The binder covers a mixed surface on a ribonuclease from Alphaproteobacteria: the exposed edge of a β-sheet, a hydrophobic patch between neighboring helices, and a rim of charged side chains. It is a 71-residue helical minibinder that meets this surface with its third helix, its fourth helix and the loop between them.

Target sequence: MPKIVCGIDEVGRGALAGPLVVASVVFKNYQNVPKNIKDSKKTTQLFRKKIFRSIVNTAYIGTGCVDACIIDKIGITKATKIAVEQSIKSNICNKDIILIDGNIQLNSNHKIINVIKGDCNYISIAAASIVAKFIRDNIMVLKSLEHPVYHWEKNKGYGTKDHLLAIKLYGITEFHRKTYRM

Starting binder: SLEELVERMVEEEDFEALKSMSLEELVALANAFLKQRSDDGGFIELEDKDLKVFEEIMDYIFKRIEERRRQ

All structures and outcomes here come from computation, and none is measured in an assay. Each design adds swaps to the working design, the best binder so far, and is compared with it.

With F43W/K52Y, the working design is predicted to remain the better binder. In the binder's loop, Phe43 rests on target Val66, Ile82 and Gln86, and the larger tryptophan trades Gln86 for Ile70. On the fourth helix, Tyr52 keeps the lysine's contact with target Val56 and adds a hydrogen bond to Asn57. These contacts do not explain the decline, and neither swap is kept.

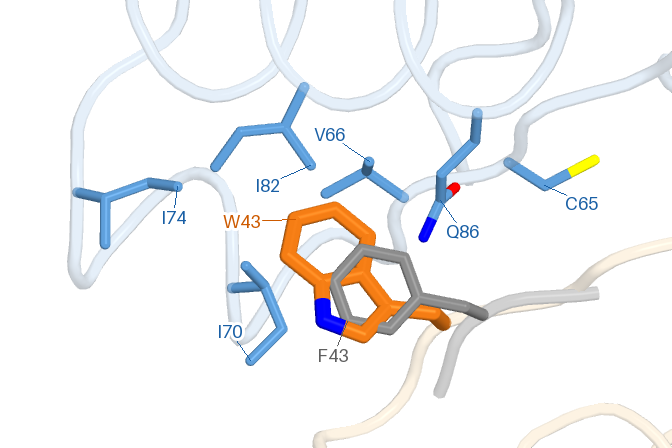
F43W near target Val66, Ile70, Ile82 and Gln86, with the old side chain gray, the new one orange and target residues blue. These views use one predicted model apiece and draw its polar contacts as dashes; the text goes by what most predictions agree on, which may be fewer bonds.

Against the working design, V27Y/D48S loses heavily on predicted affinity. Binder Val27, on the third helix, only grazes target Leu145, whereas tyrosine lies across Leu142, Leu145 and Glu146 and hydrogen-bonds to the glutamate. Ser48, at the start of the fourth helix, bonds to target Asn57 in place of the aspartate's bond to the Ile61 backbone. The binder shifts, separating its Asn31, Leu46 and Lys52 from target Glu146, Ile135 and Val56, respectively. The new local contacts apparently cost it the wider fit.

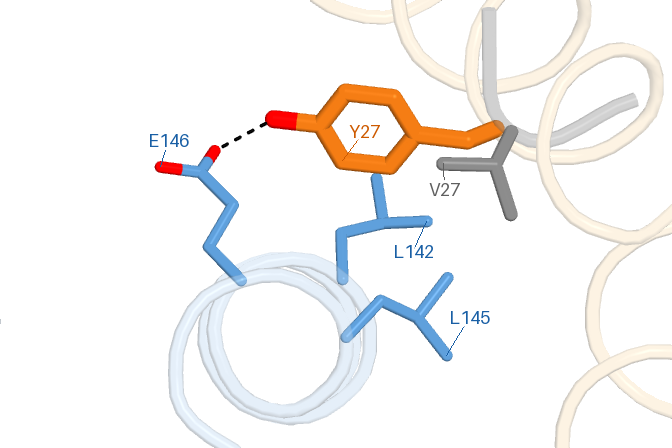
V27Y beside target Leu142, Leu145 and Glu146.

N31D/I44L ranks about level with the working design for predicted binding. Binder Asn31 hydrogen-bonds to target Glu146, while aspartate, which shares the glutamate's charge, merely brushes Lys143. In the loop, Leu44 sits against target Cys65 as isoleucine does and also pairs with it backbone to backbone. A small loss and a small gain may cancel, and the working design stands.

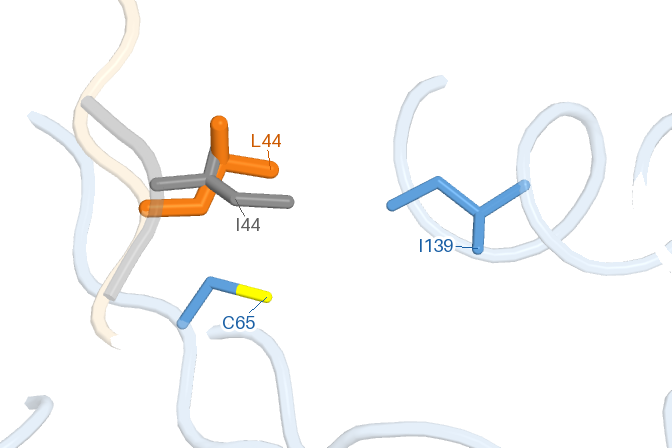
I44L near target Cys65 and Ile139.

A30V/G41N loosens the binder's modelled hold. Binder residue 30 meets target Leu142 as either alanine or valine, and loop residue 41 hardly reaches Ile70 as either glycine or asparagine. The losses lie elsewhere: binder Asn31 lets go of target Glu146, Leu51 of Val56, and Phe54 of Leu142. Added bulk on the third helix or a less flexible loop could disturb the seating, and the pair is dropped.

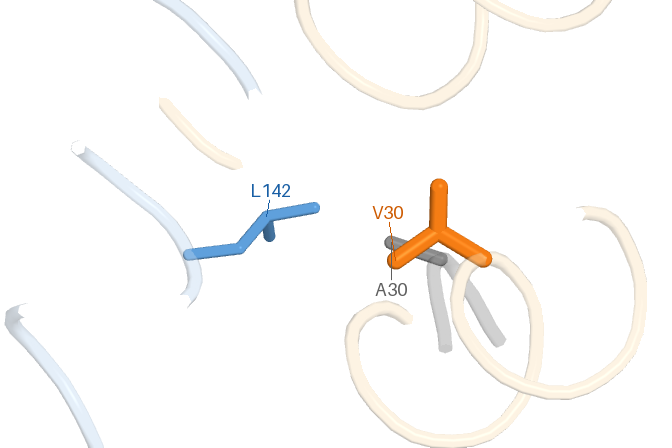
A30V against target Leu142.

The predicted effect of F43I/D48N is stronger binding. Binder Ile43 touches less than the phenylalanine does, retaining only target Gln86. Asn48 extends the aspartate's bonding from the backbone of target Ile61 to that of Val56 and Ala59, and leans on Ile61. An amide can donate hydrogen bonds to backbone carbonyls, which a charged carboxylate cannot. Binder Leu51 also gains target Phe52 and Phe134, and Glu45 reaches Gln86. Either swap may contribute, and both enter the working design.

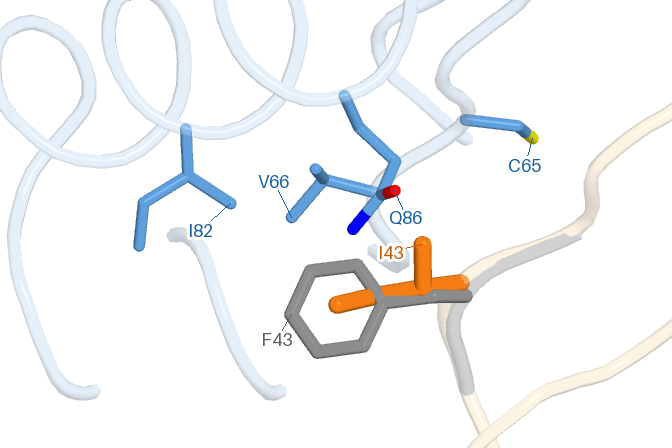
F43I near target Cys65, Val66, Ile82 and Gln86.

With I44H/F54Y, the working design is expected to stay ahead by a wide margin. Binder Ile44, by now both packed and backbone-paired with target Cys65, gives way to a histidine that lies on Gln86 instead. Phe54, on the fourth helix, touches target Phe134, Asn138 and Leu142, but tyrosine keeps only Asn138. Although binder Val27 gains target Leu142, Ile43 loses Gln86, Leu46 loses Ile135 and Leu51 loses Phe134. Both swaps bring polar groups to hydrophobic contacts, a plausible cause of the fall.

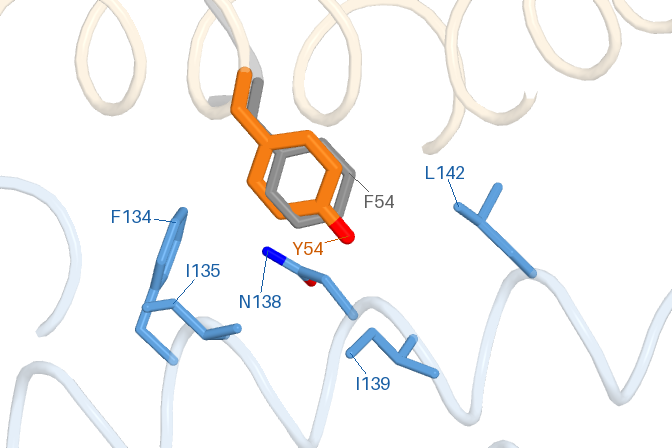
F54Y among target Phe134, Ile135, Asn138, Ile139 and Leu142.

Against the working design, E45V/E47V wins on predicted affinity. Binder Val45 takes over the glutamate's contact with target Gln86, and Val47 settles on Ser90, where Glu47 has no lasting partner. Binder Ile43 also gains target Gly64. Valine favors an extended backbone, which may suit a loop running along a sheet edge, and shedding charge should make the loop easier to bury. Both swaps join the working design.

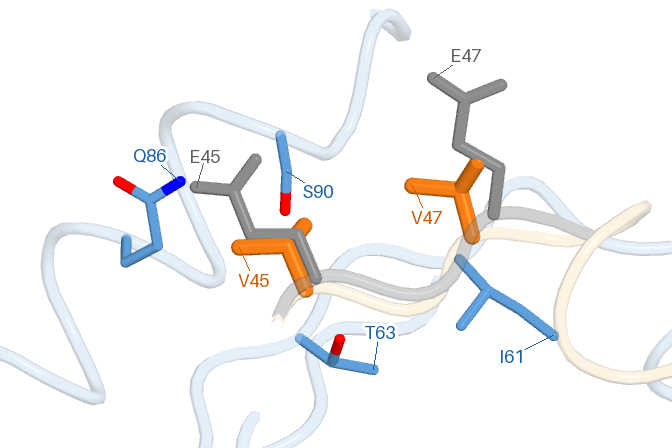
E45V/E47V near target Ile61, Thr63, Gln86 and Ser90.

N31D/D59H ranks about equal to the working design in predicted binding. Binder Asp31 exchanges the asparagine's hydrogen bond to target Glu146 for a salt bridge to Lys143. On the fourth helix, His59 gives up the aspartate's salt bridges to target Lys49 and Arg53 and just skims the lysine. Charge pairs at the rim compete with water and may be worth little. Neither swap is adopted.

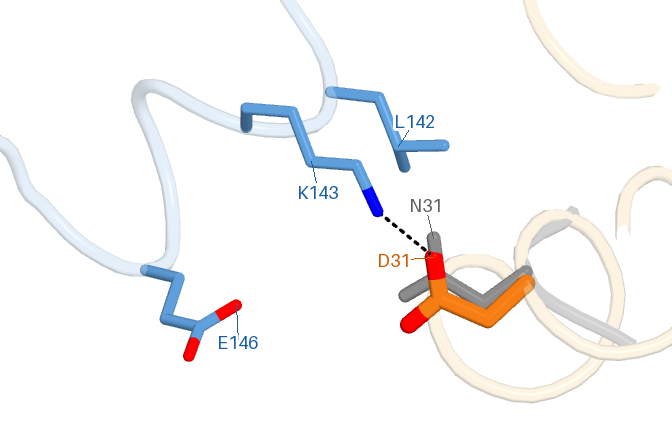
N31D near target Leu142, Lys143 and Glu146.

L46D/D59H makes the predicted grip looser. Binder Leu46 covers target Ile135 while its backbone bonds to Thr63, but aspartate makes no stable contact. His59 replaces the salt bridges with a hydrogen bond to target Lys49. Binder Ile43 and Ile44 come away from target Gly64 and Cys65, despite new contacts of Leu34 with Ile139 and Val47 with Ile61. Since D59H also appears in the preceding tie, the charge at position 46 is the likelier cause.

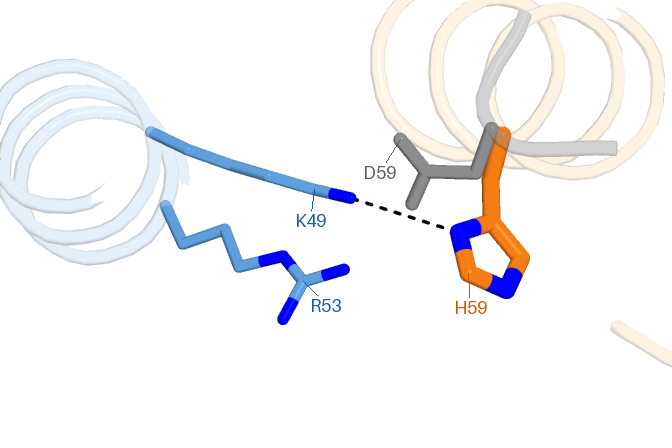
D59H near target Lys49 and Arg53.

I44V/F62H is expected to leave binding neither stronger nor weaker. Binder Val44 preserves both the packing and the backbone pairing with target Cys65, so a smaller aliphatic side chain seems sufficient. His62, late in the fourth helix, stays on target Val141 like the phenylalanine and adds a hydrogen bond to Asn138, while binder Leu51 slips off Phe134. The working design is unchanged.

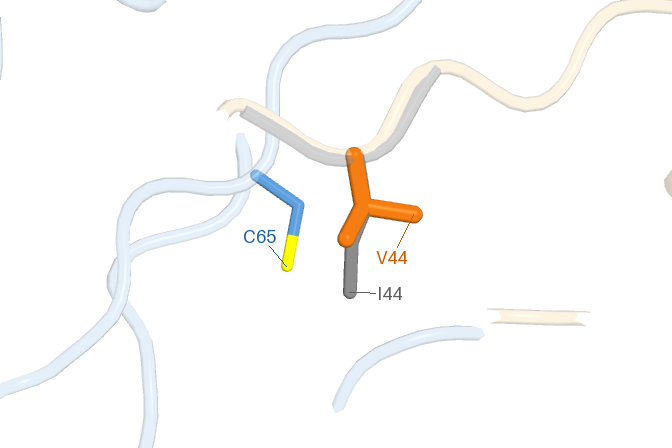
I44V beside target Cys65.

With I61V/F62H, the working design is roughly matched as a predicted binder. The binder's Ile61 only skirts target Leu142 and Leu145, and valine skirts Leu145 alone, so there is little to lose. His62 again touches target Val141 and bonds to Asn138, and binder Leu51 again leaves Phe134. The added bond brings no evident advantage, and the pair is set aside.

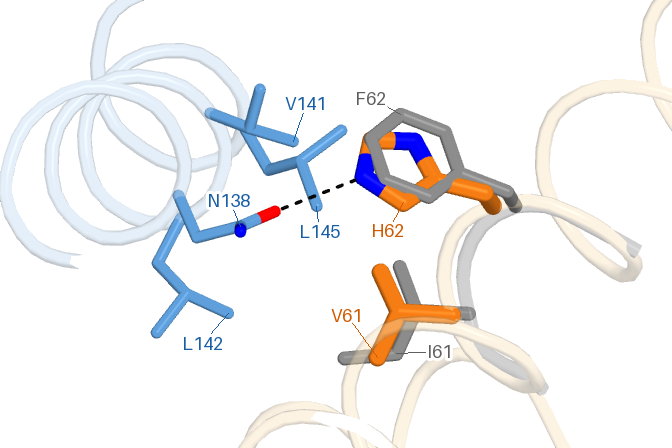
I61V/F62H near target Asn138, Val141, Leu142 and Leu145.

Against the working design, I44M/D59H about ties on predicted affinity. Binder Met44 holds target Cys65 just as isoleucine does, while His59 forfeits the salt bridges and scarcely reaches Lys49. Binder Gly42 gains a backbone bond to target Asp67, but Ile43 loses Gly64, Val45 loses Gln86 and Leu51 loses Phe134. Position 44 appears to accept a flexible hydrophobic side chain too, though neither swap is retained.

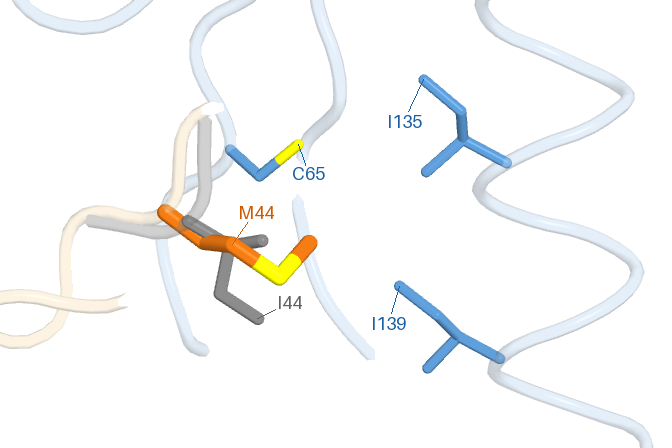
I44M near target Cys65, Ile135 and Ile139.

N48V/E55D ranks about even with the working design for computed binding. Binder Val48 still leans on target Ile61 but cannot make the asparagine's side-chain hydrogen bonds. Asp55, on the fourth helix, retains the glutamate's salt bridge to target Arg53 and its contacts with Phe52 and Phe134. Binder Leu51 and Phe54 lose target Phe134, and Lys52 loses a bond to Asn57. The tie is surprising given these losses and suggests that the Asn48 bonds are dispensable. The working design stays.

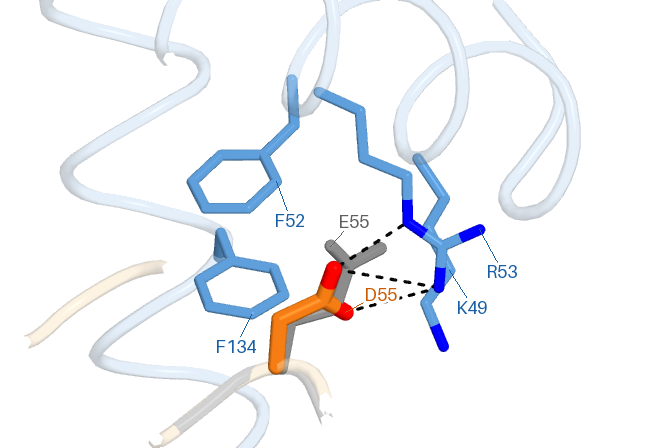
E55D among target Lys49, Phe52, Arg53 and Phe134.

I44V/V45T leaves the modelled hold about the same. Binder Val44 again maintains the pairing with target Cys65. Thr45, similar in shape to valine, turns packing on target Gln86 into a hydrogen bond, while binder Ile43 loses Gly64. A polar partner such as glutamine seems to accommodate either side chain, and the swaps are not carried forward.

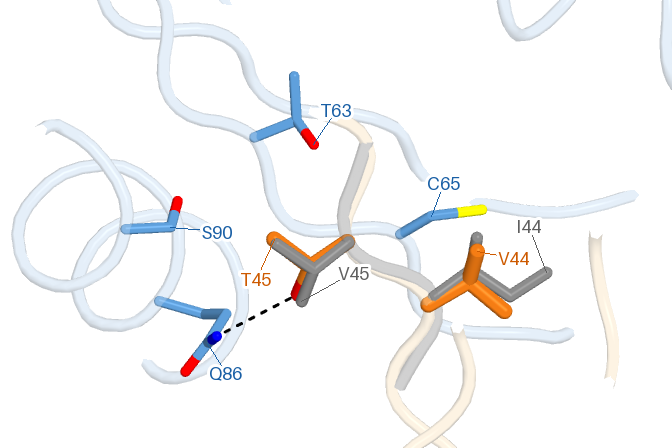
I44V/V45T near target Thr63, Cys65, Gln86 and Ser90.

The predicted effect of I43L/L46K is weaker binding. Binder Lys46 finds no consistent partner. Leu43 abandons the isoleucine's site on target Gly64, Val66 and Ile82 and assumes the former role of Leu46, covering Ile135 and bonding to Thr63. Binder Val45 moves from target Gln86 to Thr63, Ile44 leaves Cys65, and Leu34 gains Ile139. The loop appears to slide out of register to keep a leucine on the hydrophobic patch, and the design is discarded.

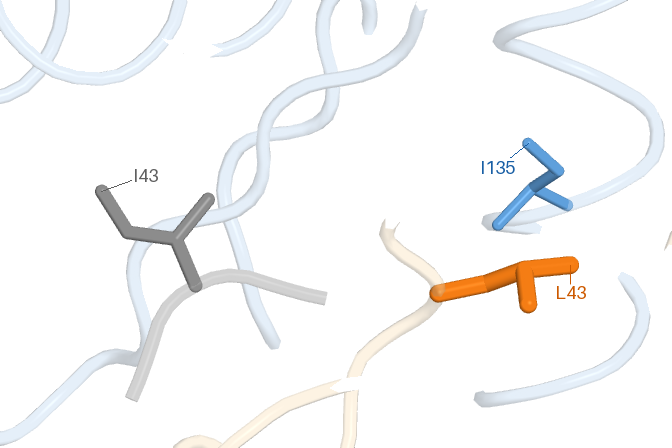
I43L near target Ile135, with the old binder laid onto the new pose.

With L51M/I65W, the working design is expected to be about matched. Binder Leu51, on the fourth helix, nestles among target Phe52, Val56, Ile61, Phe134 and Ile135, and methionine trades Ile61 and Phe134 for Val131. Near the helix end, Trp65 extends the isoleucine's contact with target Leu145 to Val141 and Glu153, while binder Phe54 loses Phe134. Both sites remain hydrophobic, which may explain the tie, and neither swap is taken up.

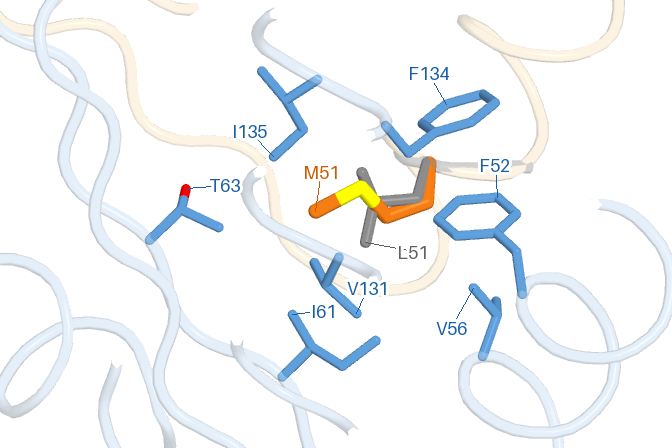
L51M among target Phe52, Val56, Ile61, Val131, Phe134 and Ile135.

Against the working design, I44K/L46N loses on predicted affinity. Binder Lys44 gives up target Cys65 and only grazes Thr63 and Ser90, while Asn46 holds neither Thr63 nor Ile135. Binder Ile43, Val45 and Val47 lose their partners Gly64, Gln86 and Ser90, although Leu34 gains target Ile139 and Val47 gains Ile61. Polar side chains at these two positions seem to unseat the loop, and both are rejected.

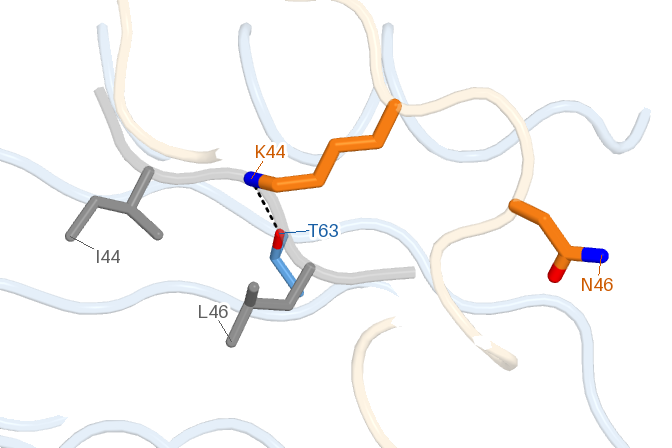
I44K/L46N near target Thr63, with the old binder laid onto the new pose.

The best design overall carries F43I/E45V/E47V/D48N. It is predicted to bind far better than the starting binder, with a confidently modelled interface.

Final binder: SLEELVERMVEEEDFEALKSMSLEELVALANAFLKQRSDDGGIIVLVNKDLKVFEEIMDYIFKRIEERRRQ

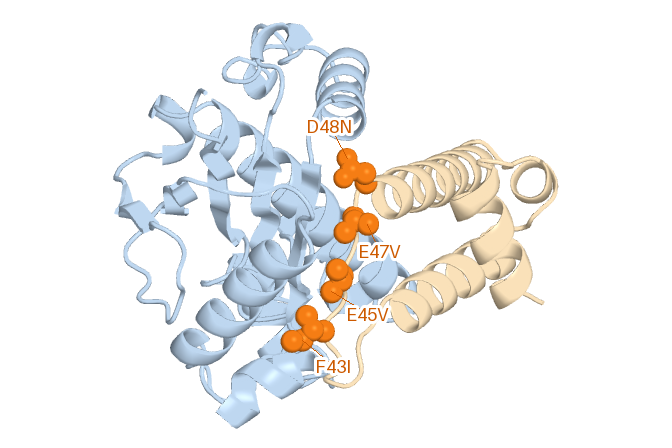
The final complex, with the target pale blue, the binder pale orange and side chains that differ from the start as orange spheres.

The predictions favor a largely aliphatic binder loop whose backbone bonds to target Thr63 and Cys65. Binder position 44 accepts isoleucine, leucine, valine or methionine, and Leu46 covers target Ile135. Every design with a polar or charged replacement at either position fares worse, although each also carries another swap. Around them, the favored residues are Ile43 on target Val66 and Ile82, valine or threonine at 45 on Gln86, Val47 on Ser90, and an uncharged asparagine or valine at 48 on Ile61.

On the fourth helix, the predictions favor leucine or methionine at 51, with Phe54 and the untested Met58, against the patch around target Phe134, Ile135 and Leu142, and an acidic residue at 55 facing Arg53. Binder positions 31, 59, 61, 62 and 65 appear more tolerant. Extra bulk at 27, 30 or 43 and a hydroxyl on Phe54 occur only in designs predicted to be weaker and are best avoided, as are new contacts that come at the expense of the loop's register.